Mutating a nanobody against a Dinophyceae protein-tyrosine-phosphatase

The target is a protein-tyrosine-phosphatase from Dinophyceae.

Target sequence: MLSWCKRACFEDDGVHYLRVPVRDEQGADLLTHLGDAVDFIDSALAAGGVVLVHCKHGQSRSASVVAAWLMKANGWNPQQSLAHLKHCRPRVSPNCGFLRQLELFYESLS

Starting nanobody, numbered sequentially: EVQLVESGGGLVQPGGSLRLSCAASGFAILAYLMSWVRQAPGKGLEWVSYIYGAEGTTNYADSVKGRFTISRDNSKNTLYLQMNSLRAEDTASYYCARYNHIYREYTVWGQGTLVTVSS

Folding the sequences together gives this model.
């Protein structure tokens, strides 16, 4: 999973990368990456940048990272965050292991 | 503020046991890879054990495997190290540390707690 701070062909510098090397599998550990990923996103946005969060299909891994950020930034629960994302991108469908990990992350924010 | 505070160190005889505690504040330990790292007098840092993930996956350095057990109580936000069958070579300052995936290193550390194993 990769996050970028700049638009592609017109943004030659200032591209910062965070690689979240997690497979889209129920047993994969996403949880311990979420805090770092959310902090990366927050820092990029505070500096006036733009963040691209992506994975191969945009359905599970990248959606989970964005949902985690929405939970921290807006105070939303996992269901509210995912509903918002599904409205924006109907293919959003994190795997059930990631859904459990999003619940745990939400609880960790309180 | 993010903080780690270790406790439970002290003087113990060879073959004895101690339980170290690490109270975390400002973040939930469940959401991070948490480790114990030790430093013997006059030596460098030696990784001891970690625990991570929703299932609480653990691993240990060969030097402590079978004698030490890492655990956590997420409701108390506290990490533990149960140390059994202590040996003189376990004498060290023991640190609790939080791993950062961006820097690929431990970036949050406690002050340490001294364990002395001596007759």
């Amino acid at each position: 999973m990769l996050s970028w701070c700049k638009r592609a062909c017109f943004e030659d510098d200032g591209v910062h990368y965070l690689r979240v090397p997690v497979r889209d599998e129920q047993g994969a550990d996403l949880l311990t990456h979420l805090g770092d990923a959310v902090d990366f996103i927050d820092s990029a946005l505070a500096a006036g940048g733009v963040v691209l969060v992506h994975c191969k299909h945009g359905q599970s891994r990248s959606a989970s990272v964005v949902a985690a950020w929405l939970m921290k930034a807006n105070g939303w629960n996992p269901q509210q965050s995912l509903a918002h994302l599904k409205h924006c991108r109907p293919r959003v469908s994190p795997n059930c292991g990631f859904l459990r990990q999003l619940e745990l992350f939400y609880e960790s924010l309180s | 503020e993010v903080q780690l505070v270790e406790s439970g160190g002290g003087l113990v005889q060879p073959g004895g046991s101690l339980r170290l505690s690490c109270a975390a504040s400002g973040f939930a330990i469940l959401a991070y890879l948490m480790s114990w790292v030790r430093q013997a007098p006059g030596k460098g840092l030696e990784w001891v054990s970690y625990i991570y993930g929703a299932e609480g996956t653990t691993n240990y350095a060969d030097s402590v495997k079978g004698r030490f057990t890492i655990s956590r109580d997420n409701s108390k936000n506290t990490l533990y190290l149960q140390m059994n069958s202590l040996r003189a070579e376990d004498t060290a300052s023991y640190y609790c540390a939080r791993y950062n995936h961006i820097y690929r290193e431990y970036t949050v550390w406690g002050q340490g707690t001294l364990v002395t194993v001596s007759s």

All structures and binding effects here are model predictions, and experiments might show otherwise.

Q: Does the nanobody gain or lose affinity with L30I, Y52R and A54G?

A: It is predicted to lose a great deal. In the starting design, our template, binder L30 rests against target L31 and L104, binder A54 grazes the same leucines, and binder Y52 lies on target D29 and T32. The variant cannot be placed reliably, so its contacts offer no explanation.

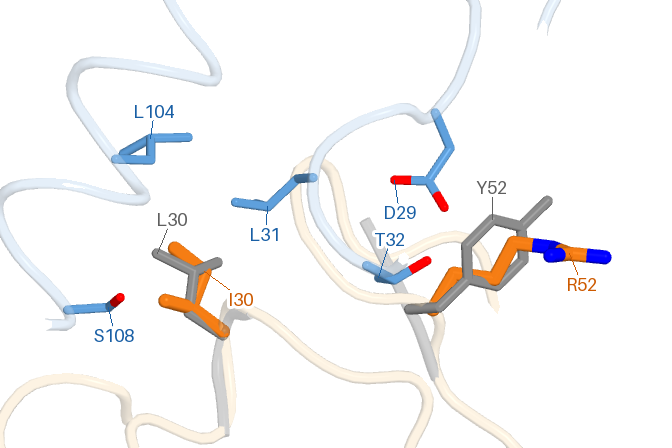
L30I and Y52R overlaid on the template's pose near target D29, L31, T32 and L104, with old side chains gray, new ones orange and target residues blue. Here and below, any dashes link polar atoms that lie close in one sampled model; the description keeps to bonds found in a majority of the models.

Q: What happens to binding when the binder carries A28H and Y32W?

A: Predicted binding deteriorates. Binder H28 meets target S108 just as alanine does, and binder W32 presses on target G35 and D36, which tyrosine only brushes. These contacts do not explain the loss.

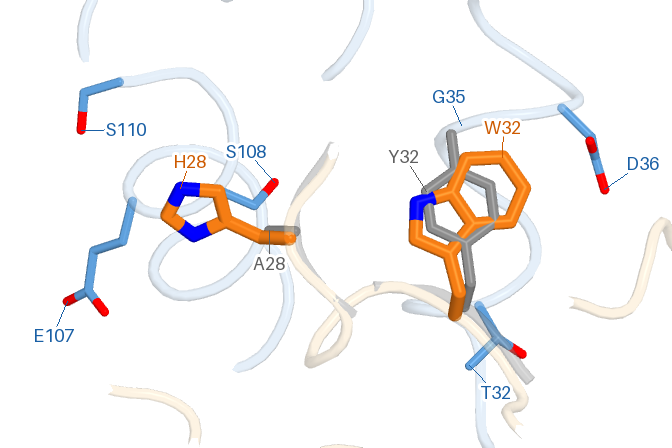
Y32W and A28H beside target G35, D36 and S108.

Q: Do L30A, A31P and G53F make this a better binder?

A: No, a much worse one in the model, with no dependable binding pose. Alanine may be too short to reach target L31 and L104, proline restricts the CDR1 backbone, and phenylalanine may crowd target D29 and T32.

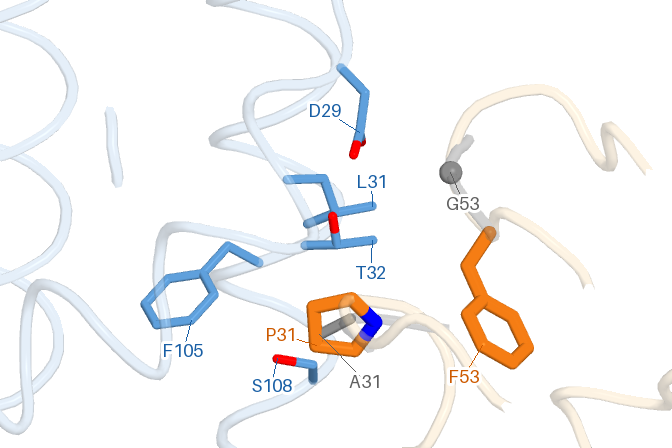
A31P and G53F overlaid on the template's pose near target D29, L31 and T32.

Q: Do A31Y, A54Q and H101N impair binding?

A: Yes, predicted binding is severely impaired, and the new contacts are uncertain. Both alanines near target L31 become bulkier. The binder also gives up H101, which hydrogen-bonds to target T32 and leans on target H33.

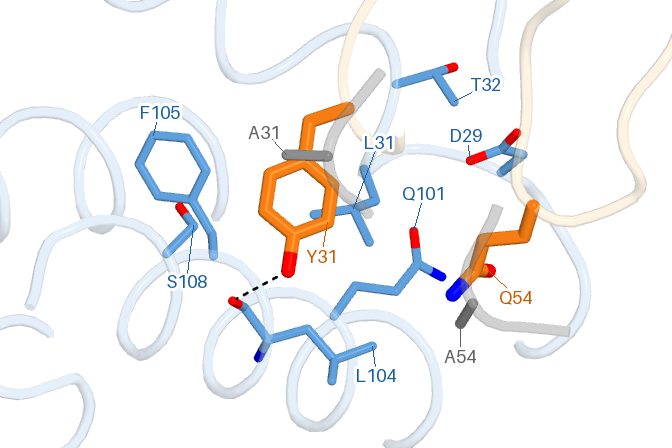
A31Y and A54Q near target L31, T32, L104 and S108.

Q: Is affinity gained or lost with A31N, Y52I and N100S?

A: Much of the predicted affinity is lost, and no clear pose emerges. Asparagine adds polar bulk beside target L31, while isoleucine replaces the ring covering target D29 and T32. Binder N100 only skims target D36 to begin with.

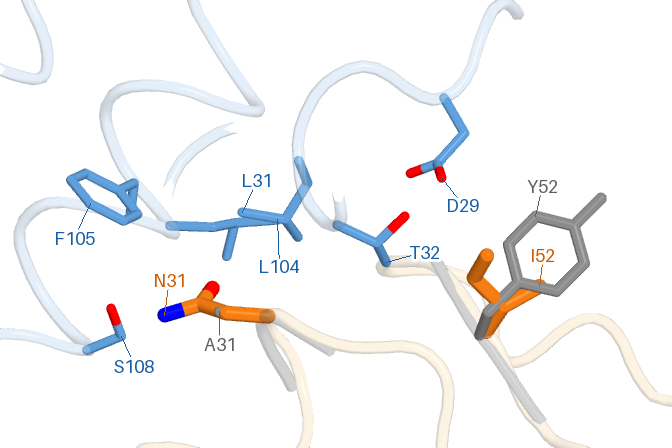
A31N and Y52I overlaid on the template's pose near target D29, L31 and T32.

Q: How does binding respond to Y52R, N100S and H101Y?

A: It is predicted to improve, and this variant becomes the template. Binder R52 stays against target T32 and pairs its positive charge with target D29 in a salt bridge. Binder Y101 loses histidine's hydrogen bonds to target T32, but lies across target T32, H33 and D36 and keeps the backbone bond to D36. Binder S100 remains peripheral.

Elsewhere, binder A31 gains a backbone-to-backbone hydrogen bond with target G35 and contact with target F105, while binder Y32 settles onto target G35. The salt bridge plausibly helps, though no mutation is tested alone.

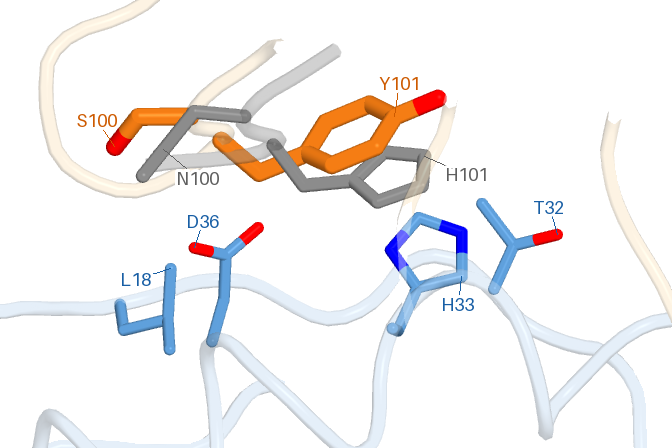
H101Y and N100S beside target T32, H33 and D36.

Q: Is the binder better with G53R, Y101L and I102V?

A: No, it is predicted to be far worse, with no trustworthy pose. Binder G53 hydrogen-bonds to target T32 through its backbone, a close approach that arginine may disturb. The other mutations remove the ring on target H33 and shorten the side chain reaching target L18 and F40.

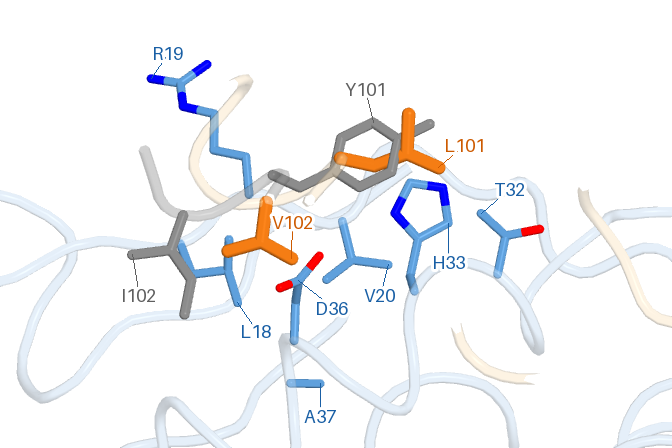
Y101L and I102V overlaid on the template's pose near target L18, T32, H33 and D36.

Q: Do L30I and A54P weaken binding?

A: No, they improve predicted binding, and both join the template. Binder I30 keeps the hydrophobic contact with target L31 and L104. Binder P54 sits snugly on target D29, L31 and Q101, which alanine only grazes, and its ring may also steady CDR2. With L30I and Y52R both now accepted, A54G looks the likeliest liability in the first variant, although the surrounding sequence differs.

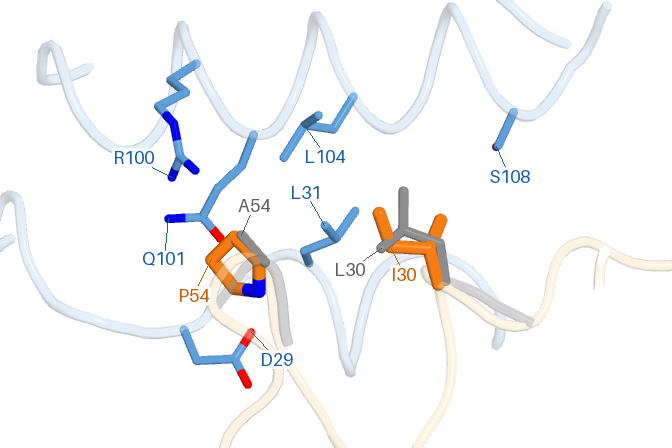
A54P and L30I beside target D29, L31, Q101 and L104.

Q: Does the S100P, Y101F and I102F variant gain or lose affinity?

A: It loses heavily in the prediction, which leaves its placement unresolved. Proline might distort CDR3 next to the backbone bond with target D36, or binder F102 might be too bulky for the spot isoleucine occupies at target L18 and F40.

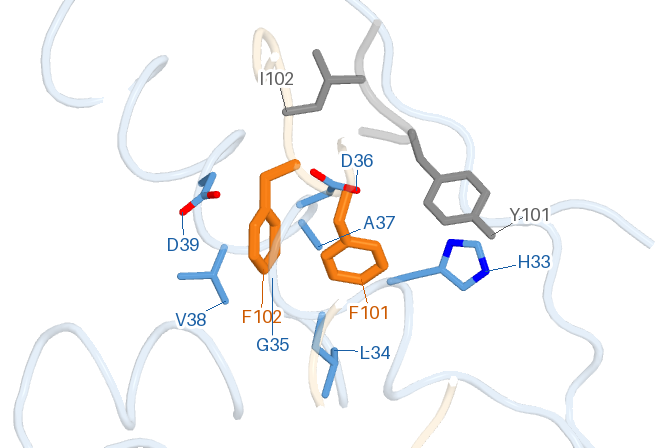
Y101F and I102F overlaid on the template's pose near target H33, G35 and D36.

Q: What happens to binding with A31L and E55Q?

A: It is expected to deteriorate. Binder L31 touches target L31, F105 and S108, but lacks alanine's backbone bond to target G35. Neutral binder Q55 forfeits glutamate's salt bridge with target R100, and binder Y32 slips off target D36. The added packing apparently cannot repay these losses.

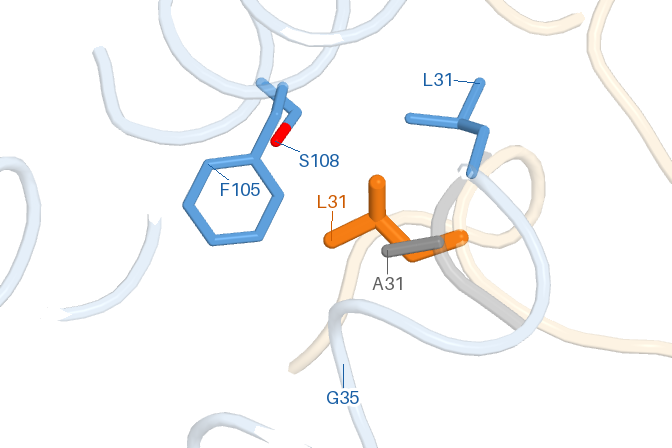
A31L among target L31, G35, F105 and S108.

Q: Do A31L, L33F and I102A make a better binder?

A: No, the model gives a far worse one and cannot settle where it sits. Leucine again may disrupt the bond to target G35, phenylalanine adds bulk near target T32, and alanine probably falls short of target L18 and F40.

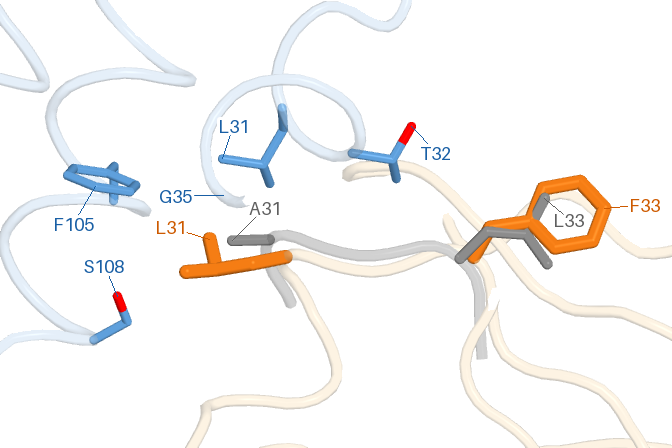
A31L and L33F near target T32, G35 and F105.

Q: Is binding impaired by Y32W, R52G and G53R?

A: Yes, predicted binding falls sharply. Binder G52 loses the salt bridge to target D29. Binder R53 hydrogen-bonds to the backbone of target G27, but does not restore that bridge and sits near the like charge of target R100. Binder W32 lacks tyrosine's hydrogen bond to target D39, while binder P54 and Y101 lose contact with target Q101 and T32, respectively. The arginine's exact position seems to matter.

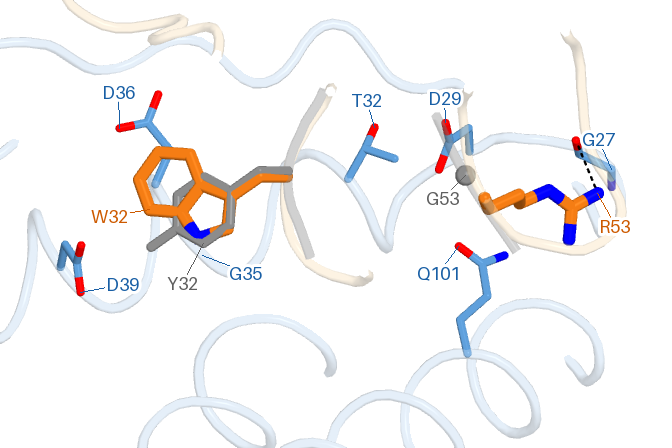
G53R and Y32W near target G27, D29, D36 and D39.

Q: Does affinity rise or fall with L33E, R52K and Y101H?

A: Predicted affinity falls. Binder K52 still touches target T32 but makes no salt bridge with target D29, suggesting that positive charge alone is not enough. Binder H101 trades contact with target T32 for closer packing and another hydrogen bond at target D36. Binder E33, like leucine, hardly reaches target T32.

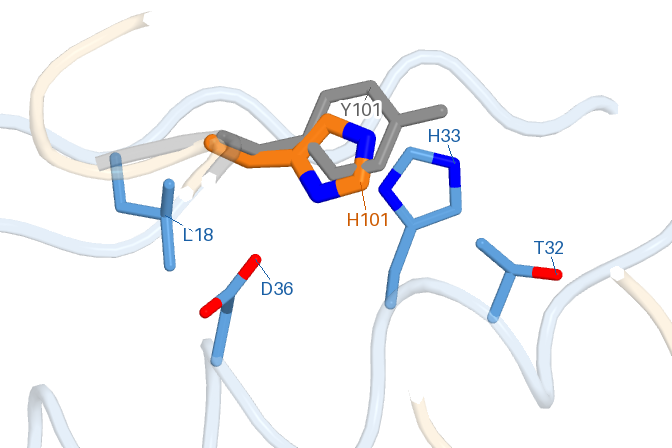
Y101H beside target T32, H33 and D36.

Q: What do A31T, L33Y and Y101F do to binding?

A: Modelled binding deteriorates greatly, with no reliable pose to inspect. Branched threonine may fit poorly where alanine meets target G35 and F105, and tyrosine may crowd target T32. Binder F101 keeps the ring and drops only a hydroxyl.

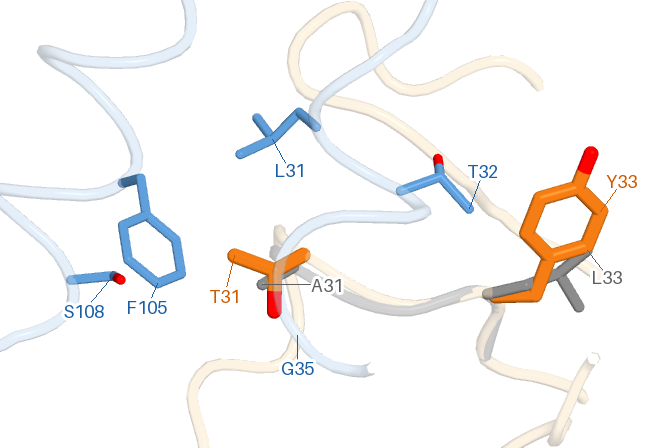
A31T and L33Y overlaid on the template's pose near target T32, G35 and F105.

Q: Do Y32H, G56D and R104E make this a better binder?

A: Yes, according to the prediction, and all three enter the template. Binder H32 stays on target G35 but gives up tyrosine's contact with target D36 and hydrogen bond to target D39. Binder positions 56 and 104 make no lasting contact before or after. The contacts do not explain the gain, though the more negative overall charge might contribute.

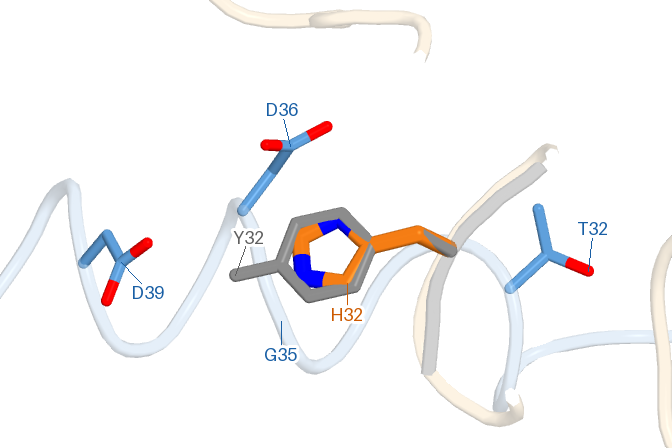
Y32H beside target G35, D36 and D39.

Q: Do Y101F and I102T impair binding?

A: No, predicted binding stays about level, and the template is kept. Binder F101 preserves the contacts with target T32 and H33 and the backbone bond to target D36, against which it now also rests, so the hydroxyl seems dispensable. Binder T102 keeps target F40 but lets go of target L18 and D36. The mutations may each be harmless, or may offset one another.

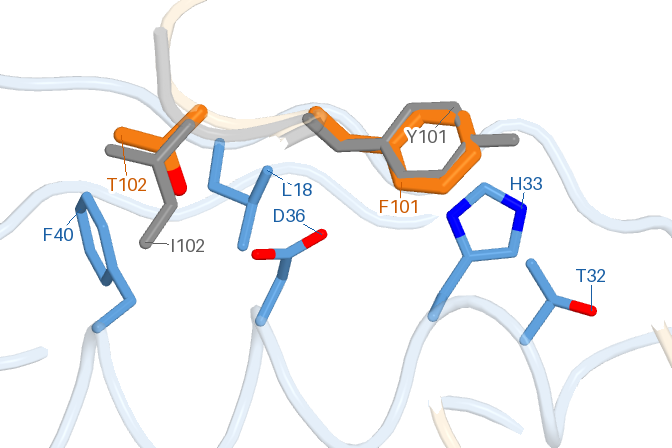
Y101F and I102T near target L18, H33, D36 and F40.

The best design carries L30I, Y32H, Y52R, A54P, G56D, N100S, H101Y and R104E. It is predicted to bind far better than the starting nanobody, through a confidently modelled interface.

Final sequence: EVQLVESGGGLVQPGGSLRLSCAASGFAIIAHLMSWVRQAPGKGLEWVSYIRGPEDTTNYADSVKGRFTISRDNSKNTLYLQMNSLRAEDTASYYCARYSYIYEEYTVWGQGTLVTVSS

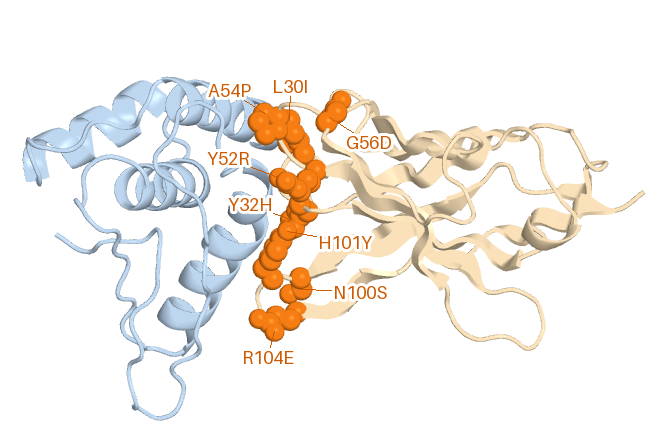
The final complex, with the target pale blue, the binder pale orange and side chains that differ from the start as orange spheres.

So what does this target want? In the binder's CDR1, the predictions favor a branched hydrophobic side chain at 30 for target L31 and L104, and a small alanine at 31 for target G35 and F105. In CDR2, they favor arginine at 52 to pair with target D29, glycine at 53 with its backbone bonded to target D29 and T32, and proline at 54 against target L31 and Q101. In CDR3, they favor an aromatic ring at 101 over target T32 and H33, with its backbone bonded to target D36. Isoleucine at binder 102 covers target L18 and F40, though threonine is tolerated alongside binder F101.

The predictions argue against enlarging binder positions 31 or 53, placing tryptophan at 32, or replacing binder L33, R52 or E55. Each warning comes from mutations made in combination, so the blame on any single position remains an inference.